The target is a nuclear transport factor 2 family protein from Streptomycetaceae: MKTWTEQPAEADVEDTVRRYFEHLRARRIPEAEQLVDHTYTSVRHVLESLWSGSVEADGIVDGEESPFTAGEWERDFSWLDELALADFSWGHTGSHVYVTITYHERVIEVALSFWIKPTDAGWHLSGPATLW

The starting binder is a nanobody, numbered sequentially along its chain: QVQLQESGGGLVQAGGSLRLSCKASGIDVYYYEMTWYRQAPGKERELVALIAGDNYTETVDSVKGRFTISRDNVQNTVYLEMNNLKPEDTAVYYCNARRPIRDLDYWGQGTQVTVSS

Predicted structure:
Amino acid sequence: MKTWTEQPAEADVEDTVRRYFEHLRARRIPEAEQLVDHTYTSVRHVLESLWSGSVEADGIVDGEESPFTAGEWERDFSWLDELALADFSWGHTGSHVYVTITYHERVIEVALSFWIKPTDAGWHLSGPATLW
Amino acid sequence: QVQLQESGGGLVQAGGSLRLSCKASGIDVYYYEMTWYRQAPGKERELVALIAGDNYTETVDSVKGRFTISRDNVQNTVYLEMNNLKPEDTAVYYCNARRPIRDLDYWGQGTQVTVSS
Repeated sequence: MKTWTEQPAEADVEDTVRRYFEHLRARRIPEAEQLVDHTYTSVRHVLESLWSGSVEADGIVDGEESPFTAGEWERDFSWLDELALADFSWGHTGSHVYVTITYHERVIEVALSFWIKPTDAGWHLSGPATLW
Repeated sequence: QVQLQESGGGLVQAGGSLRLSCKASGIDVYYYEMTWYRQAPGKERELVALIAGDNYTETVDSVKGRFTISRDNVQNTVYLEMNNLKPEDTAVYYCNARRPIRDLDYWGQGTQVTVSS
């Protein structure tokens, strides 16, 4: 588990979240799990939420030329390449980072929330929570 | 107009229990990350517990096993059940609602919890 000995700078957190997504895009799930503690969720739940939020935001009727056609997300992670991390915003104590995501320049209907959690072992990312 | 109204604070003896409520109006709590913060005199406000999505909850380690956050979507209310209270839990407790995809952020007025030894 990636851990900081003191509360990390915002840029270090942003870099870690970007690396997390790079691992997800490459289907490197164990590597993604080294960057974020999913104890109260799962990578599967995160991916399902991103998929559903992208379908909701796309505005295209199912069956058109969209990577979000039912039944394909698990076999081919290339749809994640269509997503961009649009904005990072910070909670009121610097304890959270909220990430909004776009598909083809549209904000998808789910954001991610990562807690920069203080523990006895240091600081690490926990989550993400999915927010509709 | 959006409002978050905290209630359930008060004076309690160490080892006792309280349940805080945060009743929301003007928003649907389901779509928000709902967070309890607390601020003791002379200290910075700190995150205590959060609830988001269907089943995602977390608590800070110092209250783990003693505090439980929950949500009632029908009553549009978030709760913080506090058990085995300690003098160190004495603070003003604040409810916060954050919805990043709408860039929305709301606070309650706070409720005082005082734990006597």

All structures and binding effects here are computed, and none has been tested by experiment.

True or false: A52V, in the binder's CDR2, strengthens predicted binding. False; it gets weaker, so the starting design remains the baseline. Alanine only grazes target A129 and L131, and valine makes similarly faint contact with target Y98, A129 and T130. Nearby, binder E33 loses its hydrogen bond to target S113 and its packing on L131, suggesting that the branched side chain disturbs its neighbors.

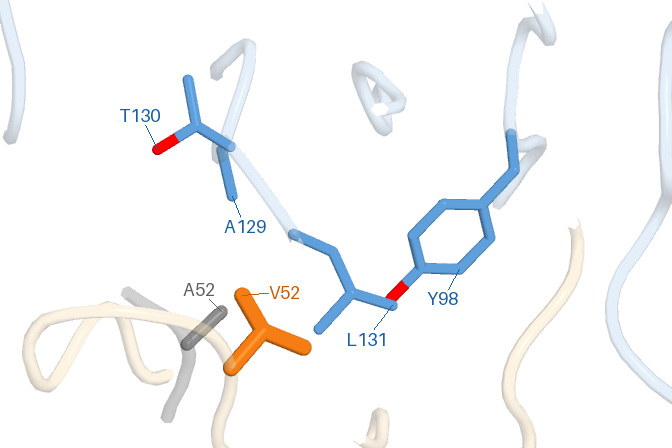
A52V beside target Y98, A129, T130 and L131, with the old side chain gray, the new one orange and target residues blue. The close-ups each come from a single predicted structure, whose polar contacts are dashed; the text counts only contacts that most of the models share.

Hypothetically, would Y31M/T57L/T59F/I101M make predicted binding worse or better? Much worse. In CDR1, M31 keeps little of tyrosine's packing on target W132, while in CDR3, M101 trades target V107 and W132 for V110. In CDR2, L57 still only brushes target Y40, and F59 gains a backbone hydrogen bond to target K117. The weakened hold on W132 may matter, but this step isolates no single edit.

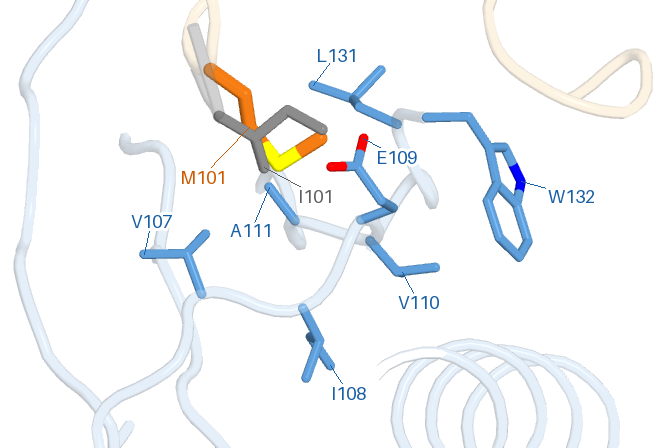
I101M beside target V107 through A111, L131 and W132.

So if I introduce E33S/Y56W/R98M/I101F, does predicted binding go down? Yes, it drops sharply. Binder S33 keeps a hydrogen bond to target Y98 but no longer reaches S113 or L131. In CDR2, W56 packs as tyrosine did, without the hydrogen bond to the target's G127 backbone. In CDR3, M98 gives up a hydrogen bond to target S89, and F101 loses target W132. Any of these losses could contribute.

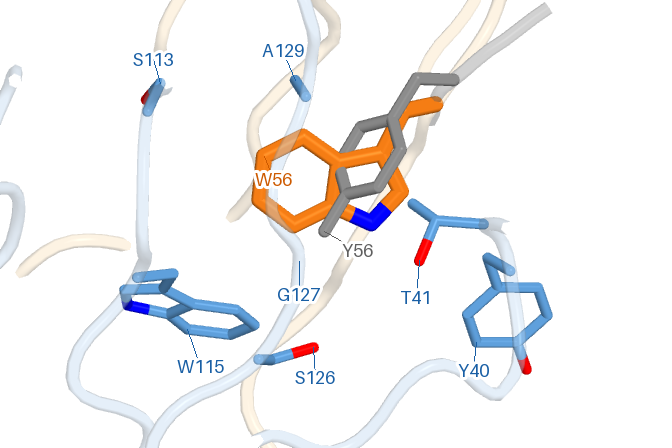
Y56W beside target Y40, T41, S113, W115, S126, G127 and A129.

True or false: Y31I improves predicted binding. False; it weakens. Binder Y31 rests against target W132, which isoleucine hardly reaches, and binder D105 also loses its hydrogen bond to target H92. A flat aromatic ring probably suits the tryptophan better than a short, branched chain does.

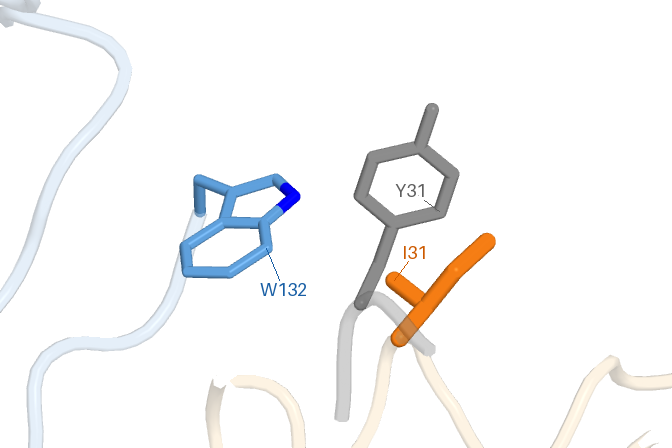
Y31I beside target W132.

Would R98K leave the binder worse or better in the model? Neither, and the baseline stays. Lysine keeps arginine's positive charge and its packing on target Y98 but drops the hydrogen bond to target S89. That bond looks dispensable, although a new one from binder Y37 to target S95 may help compensate.

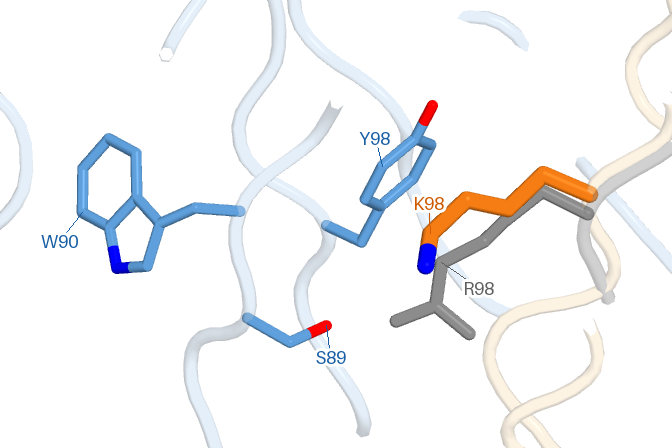
R98K beside target S89, W90 and Y98.

If I introduce Y56R, does expected binding go down? Yes, it drops. Tyrosine packs against target Y40, T41, G127 and A129 and hydrogen-bonds to the G127 backbone. Arginine loses T41 and bonds to target S126 instead. This patch seems to prefer tyrosine's rigid ring to a flexible, charged chain, even one that forms hydrogen bonds.

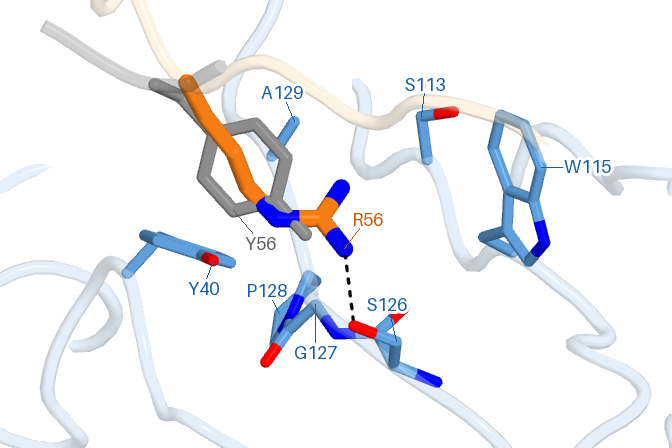
Y56R beside target Y40, S113, W115 and S126 through A129.

True or false: Y31W/E33Q/G53F/R102E strengthens modeled binding. False; it gets far weaker. The variant cannot be placed reliably on the target, so its contacts are unknown. In the baseline, binder Y31 packs on target W132, E33 bonds to target Y98 and S113, G53 skims target T130, and R102 forms a salt bridge with target E109. Charge repulsion at E109 and crowding by the new rings are plausible but unseparated causes.

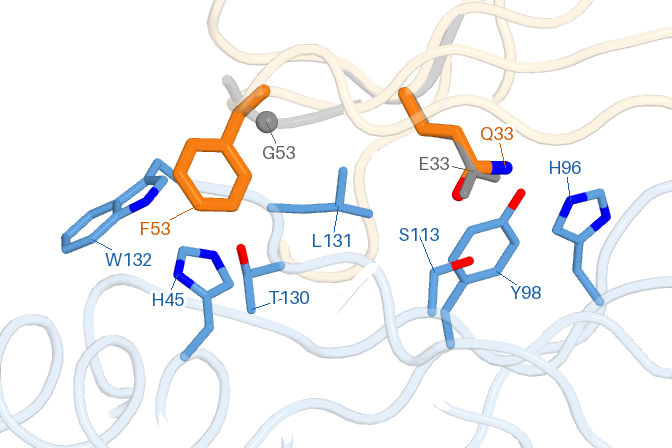
E33Q and G53F, laid onto the baseline's pose, beside target H45, H96, Y98, S113 and T130 through W132.

Hypothetically, would E58R/N96V/R98G/D105F make predicted binding worse or better? Far worse, with no dependable binding arrangement. Binder E58, in CDR2, forms a salt bridge with target K117, which arginine might repel. In CDR3, the edits remove the side chains that bond to target S89 (R98) and H92 (D105), and replace N96, which only grazes H92. Their separate effects are unknown.

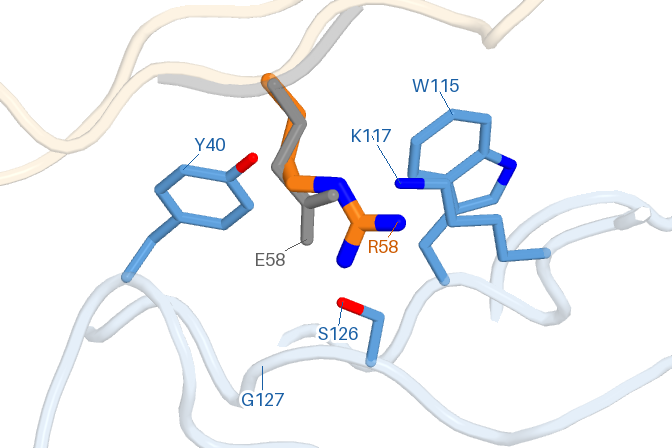
E58R, laid onto the baseline's pose, beside target Y40, W115, K117, S126 and G127.

So if I introduce P100I, does computed binding fall? Yes, it does. Proline in the binder's CDR3 packs on target Y98 and L131, while isoleucine keeps only Y98. Proline's compact ring probably fits between the two and may also hold the loop in shape.

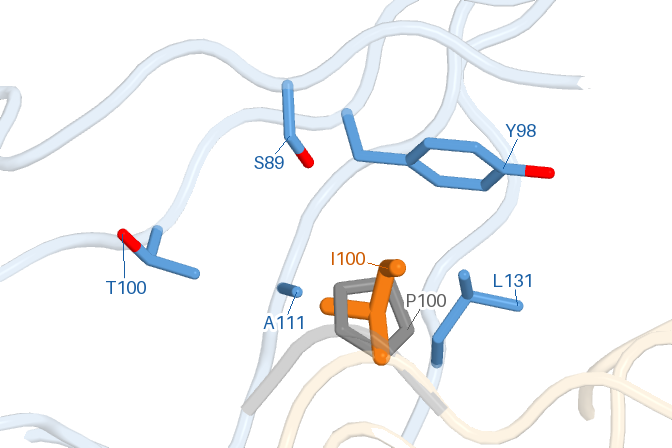
P100I beside target S89, Y98, T100, A111 and L131.

True or false: Y30F/R98N/I101H/D105E strengthens predicted binding. True, it improves, and this variant becomes the baseline. Binder H101 keeps isoleucine's packing on target V107, E109, A111 and W132, adds T100, V110 and L131, and hydrogen-bonds to the backbones of E109 and L131. A ring that can both pack and bond seems well suited here.

Meanwhile, binder F30 loses a faint touch on target W132, N98 keeps target Y98 but not S89, and E105 lacks aspartate's bond to target H92. Histidine is the likeliest source of the gain, though it is never tried alone.

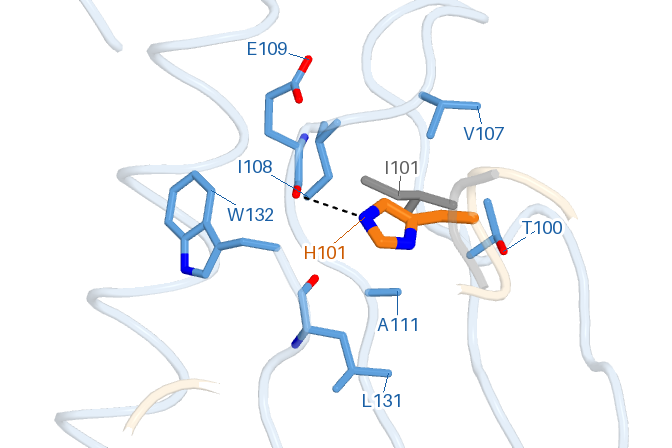
I101H beside target T100, V107, I108, E109, A111, L131 and W132.

Would L50F make the binder's expected grip worse or better? Better, and the edit joins the baseline. Leucine in CDR2 packs on target H96, whereas phenylalanine spans both H96 and W115, probably covering these rings more fully. Binder Y56 also gains a hydrogen bond to target S126, although binder D61 loses a salt bridge with target K117.

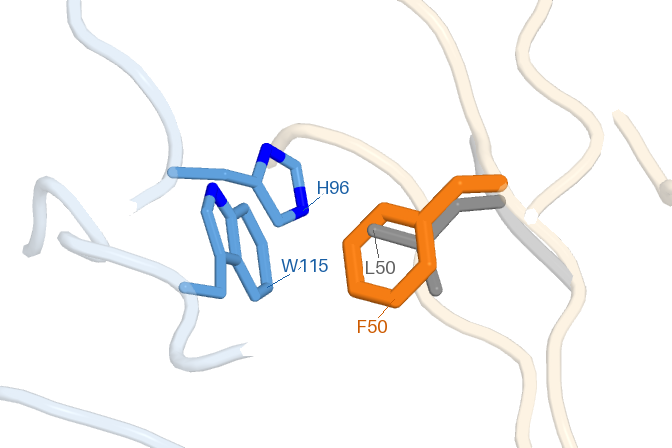
L50F beside target H96 and W115.

If I introduce Y31F, does predicted binding go down? No, it holds steady, and the baseline keeps Y31. Phenylalanine packs on target W132 just as tyrosine does. Together with Y31I, this step suggests that the ring matters and the hydroxyl adds little.

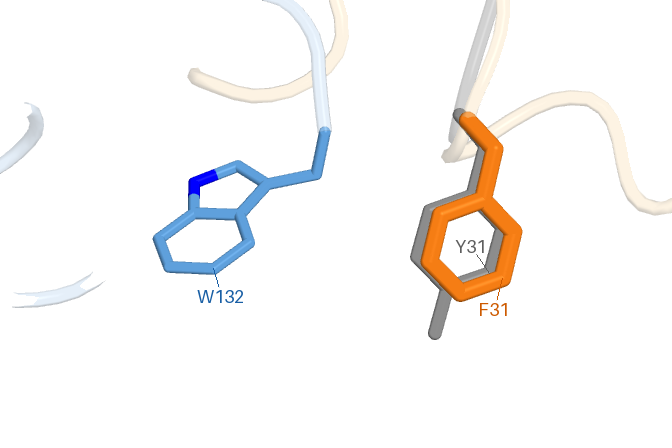
Y31F beside target W132.

True or false: R102L strengthens computed binding. False; it gets much weaker. Arginine's salt bridge from CDR3 to target E109 disappears, and leucine finds no lasting partner. Neighboring binder H101 also loses its bond to the target's L131 backbone and its packing on W132. The charge pair therefore appears to anchor this part of the loop.

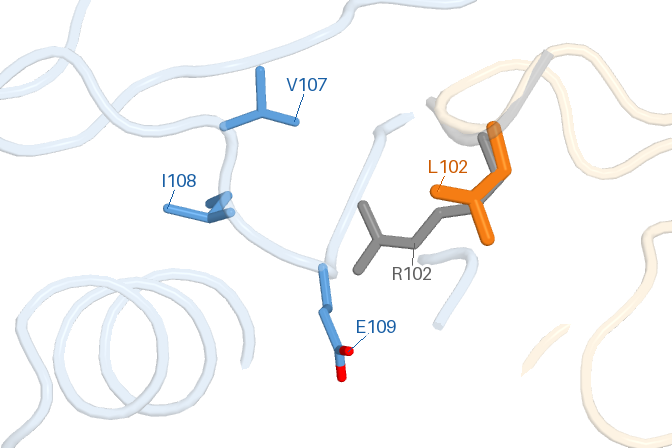
R102L beside target V107, I108 and E109.

Hypothetically, would Y32F/D54G/Y56D/H101T make modeled binding worse or better? Much worse. Binder D56 retains only traces of tyrosine's contact around target Y40 and A129. Binder T101 packs only on target V110 and A111, without histidine's backbone hydrogen bonds. Binder F32 and G54 lose marginal contacts with target L131 and H45, respectively. Shrinking two well-packed rings probably explains much of the drop, though neither edit is isolated.

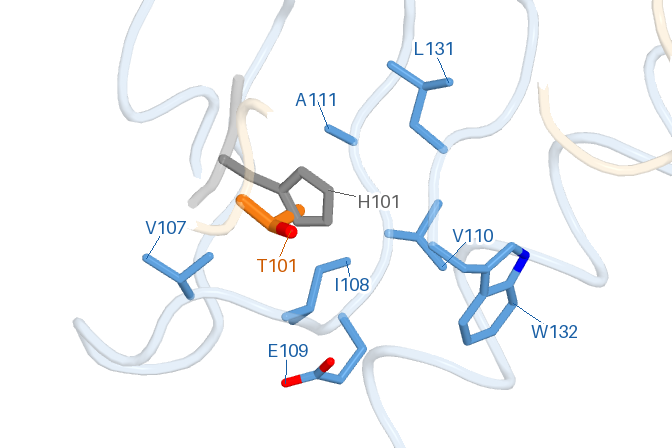
H101T beside target V107 through A111, L131 and W132.

So if I introduce E33D/F50Y/P100W/E105G, does predicted binding go down? Yes, steeply, and no trustworthy complex emerges. The shorter binder D33 may fall short of target Y98 and S113, Y50 adds a hydroxyl near target H96 and W115, and W100 may crowd target Y98 and L131. Glycine also removes the hydrogen bond to target H92 that binder E105 makes in the current baseline. These explanations remain guesses.

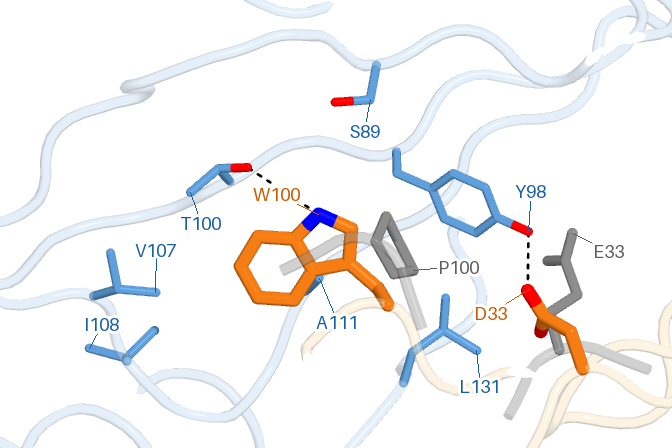
P100W and E33D, laid onto the baseline's pose, beside target S89, Y98, T100, V107, I108, A111 and L131.

The best design carries Y30F/L50F/R98N/I101H/D105E, has a confidently modeled interface and is predicted to bind better than the start: QVQLQESGGGLVQAGGSLRLSCKASGIDVFYYEMTWYRQAPGKERELVAFIAGDNYTETVDSVKGRFTISRDNVQNTVYLEMNNLKPEDTAVYYCNANRPHRDLEYWGQGTQVTVSS

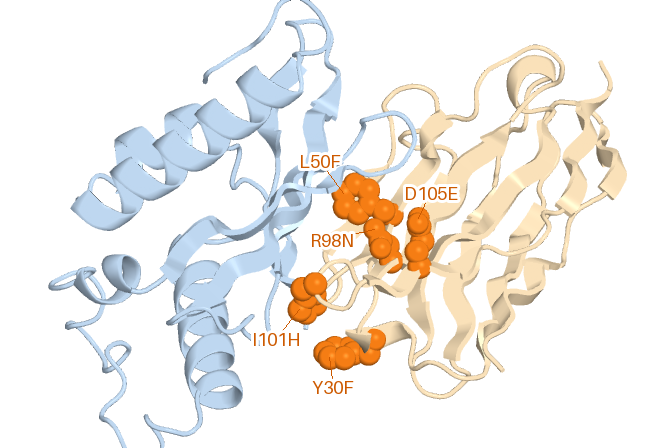
The final complex, with the target pale blue, the binder pale orange and side chains that differ from the start as orange spheres.

Against this target, the predictions favor a CDR3 with proline at 100 on target Y98 and L131, histidine at 101 bonding to the target's E109 and L131 backbones, and arginine at 102 pairing with target E109. They also favor aromatic rings elsewhere on the binder: tyrosine or phenylalanine at 31 against target W132, phenylalanine at 50 across target H96 and W115, and tyrosine at 56 along target Y40, T41, G127 and A129. Binder E33 is worth keeping for its bonds to target Y98 and S113, though it is only ever changed alongside other residues. Binder position 98 appears more tolerant.

The models disfavor branched replacements at binder positions 31, 52 and 100, a charged chain at 56, and the loss of the positive charge at 102.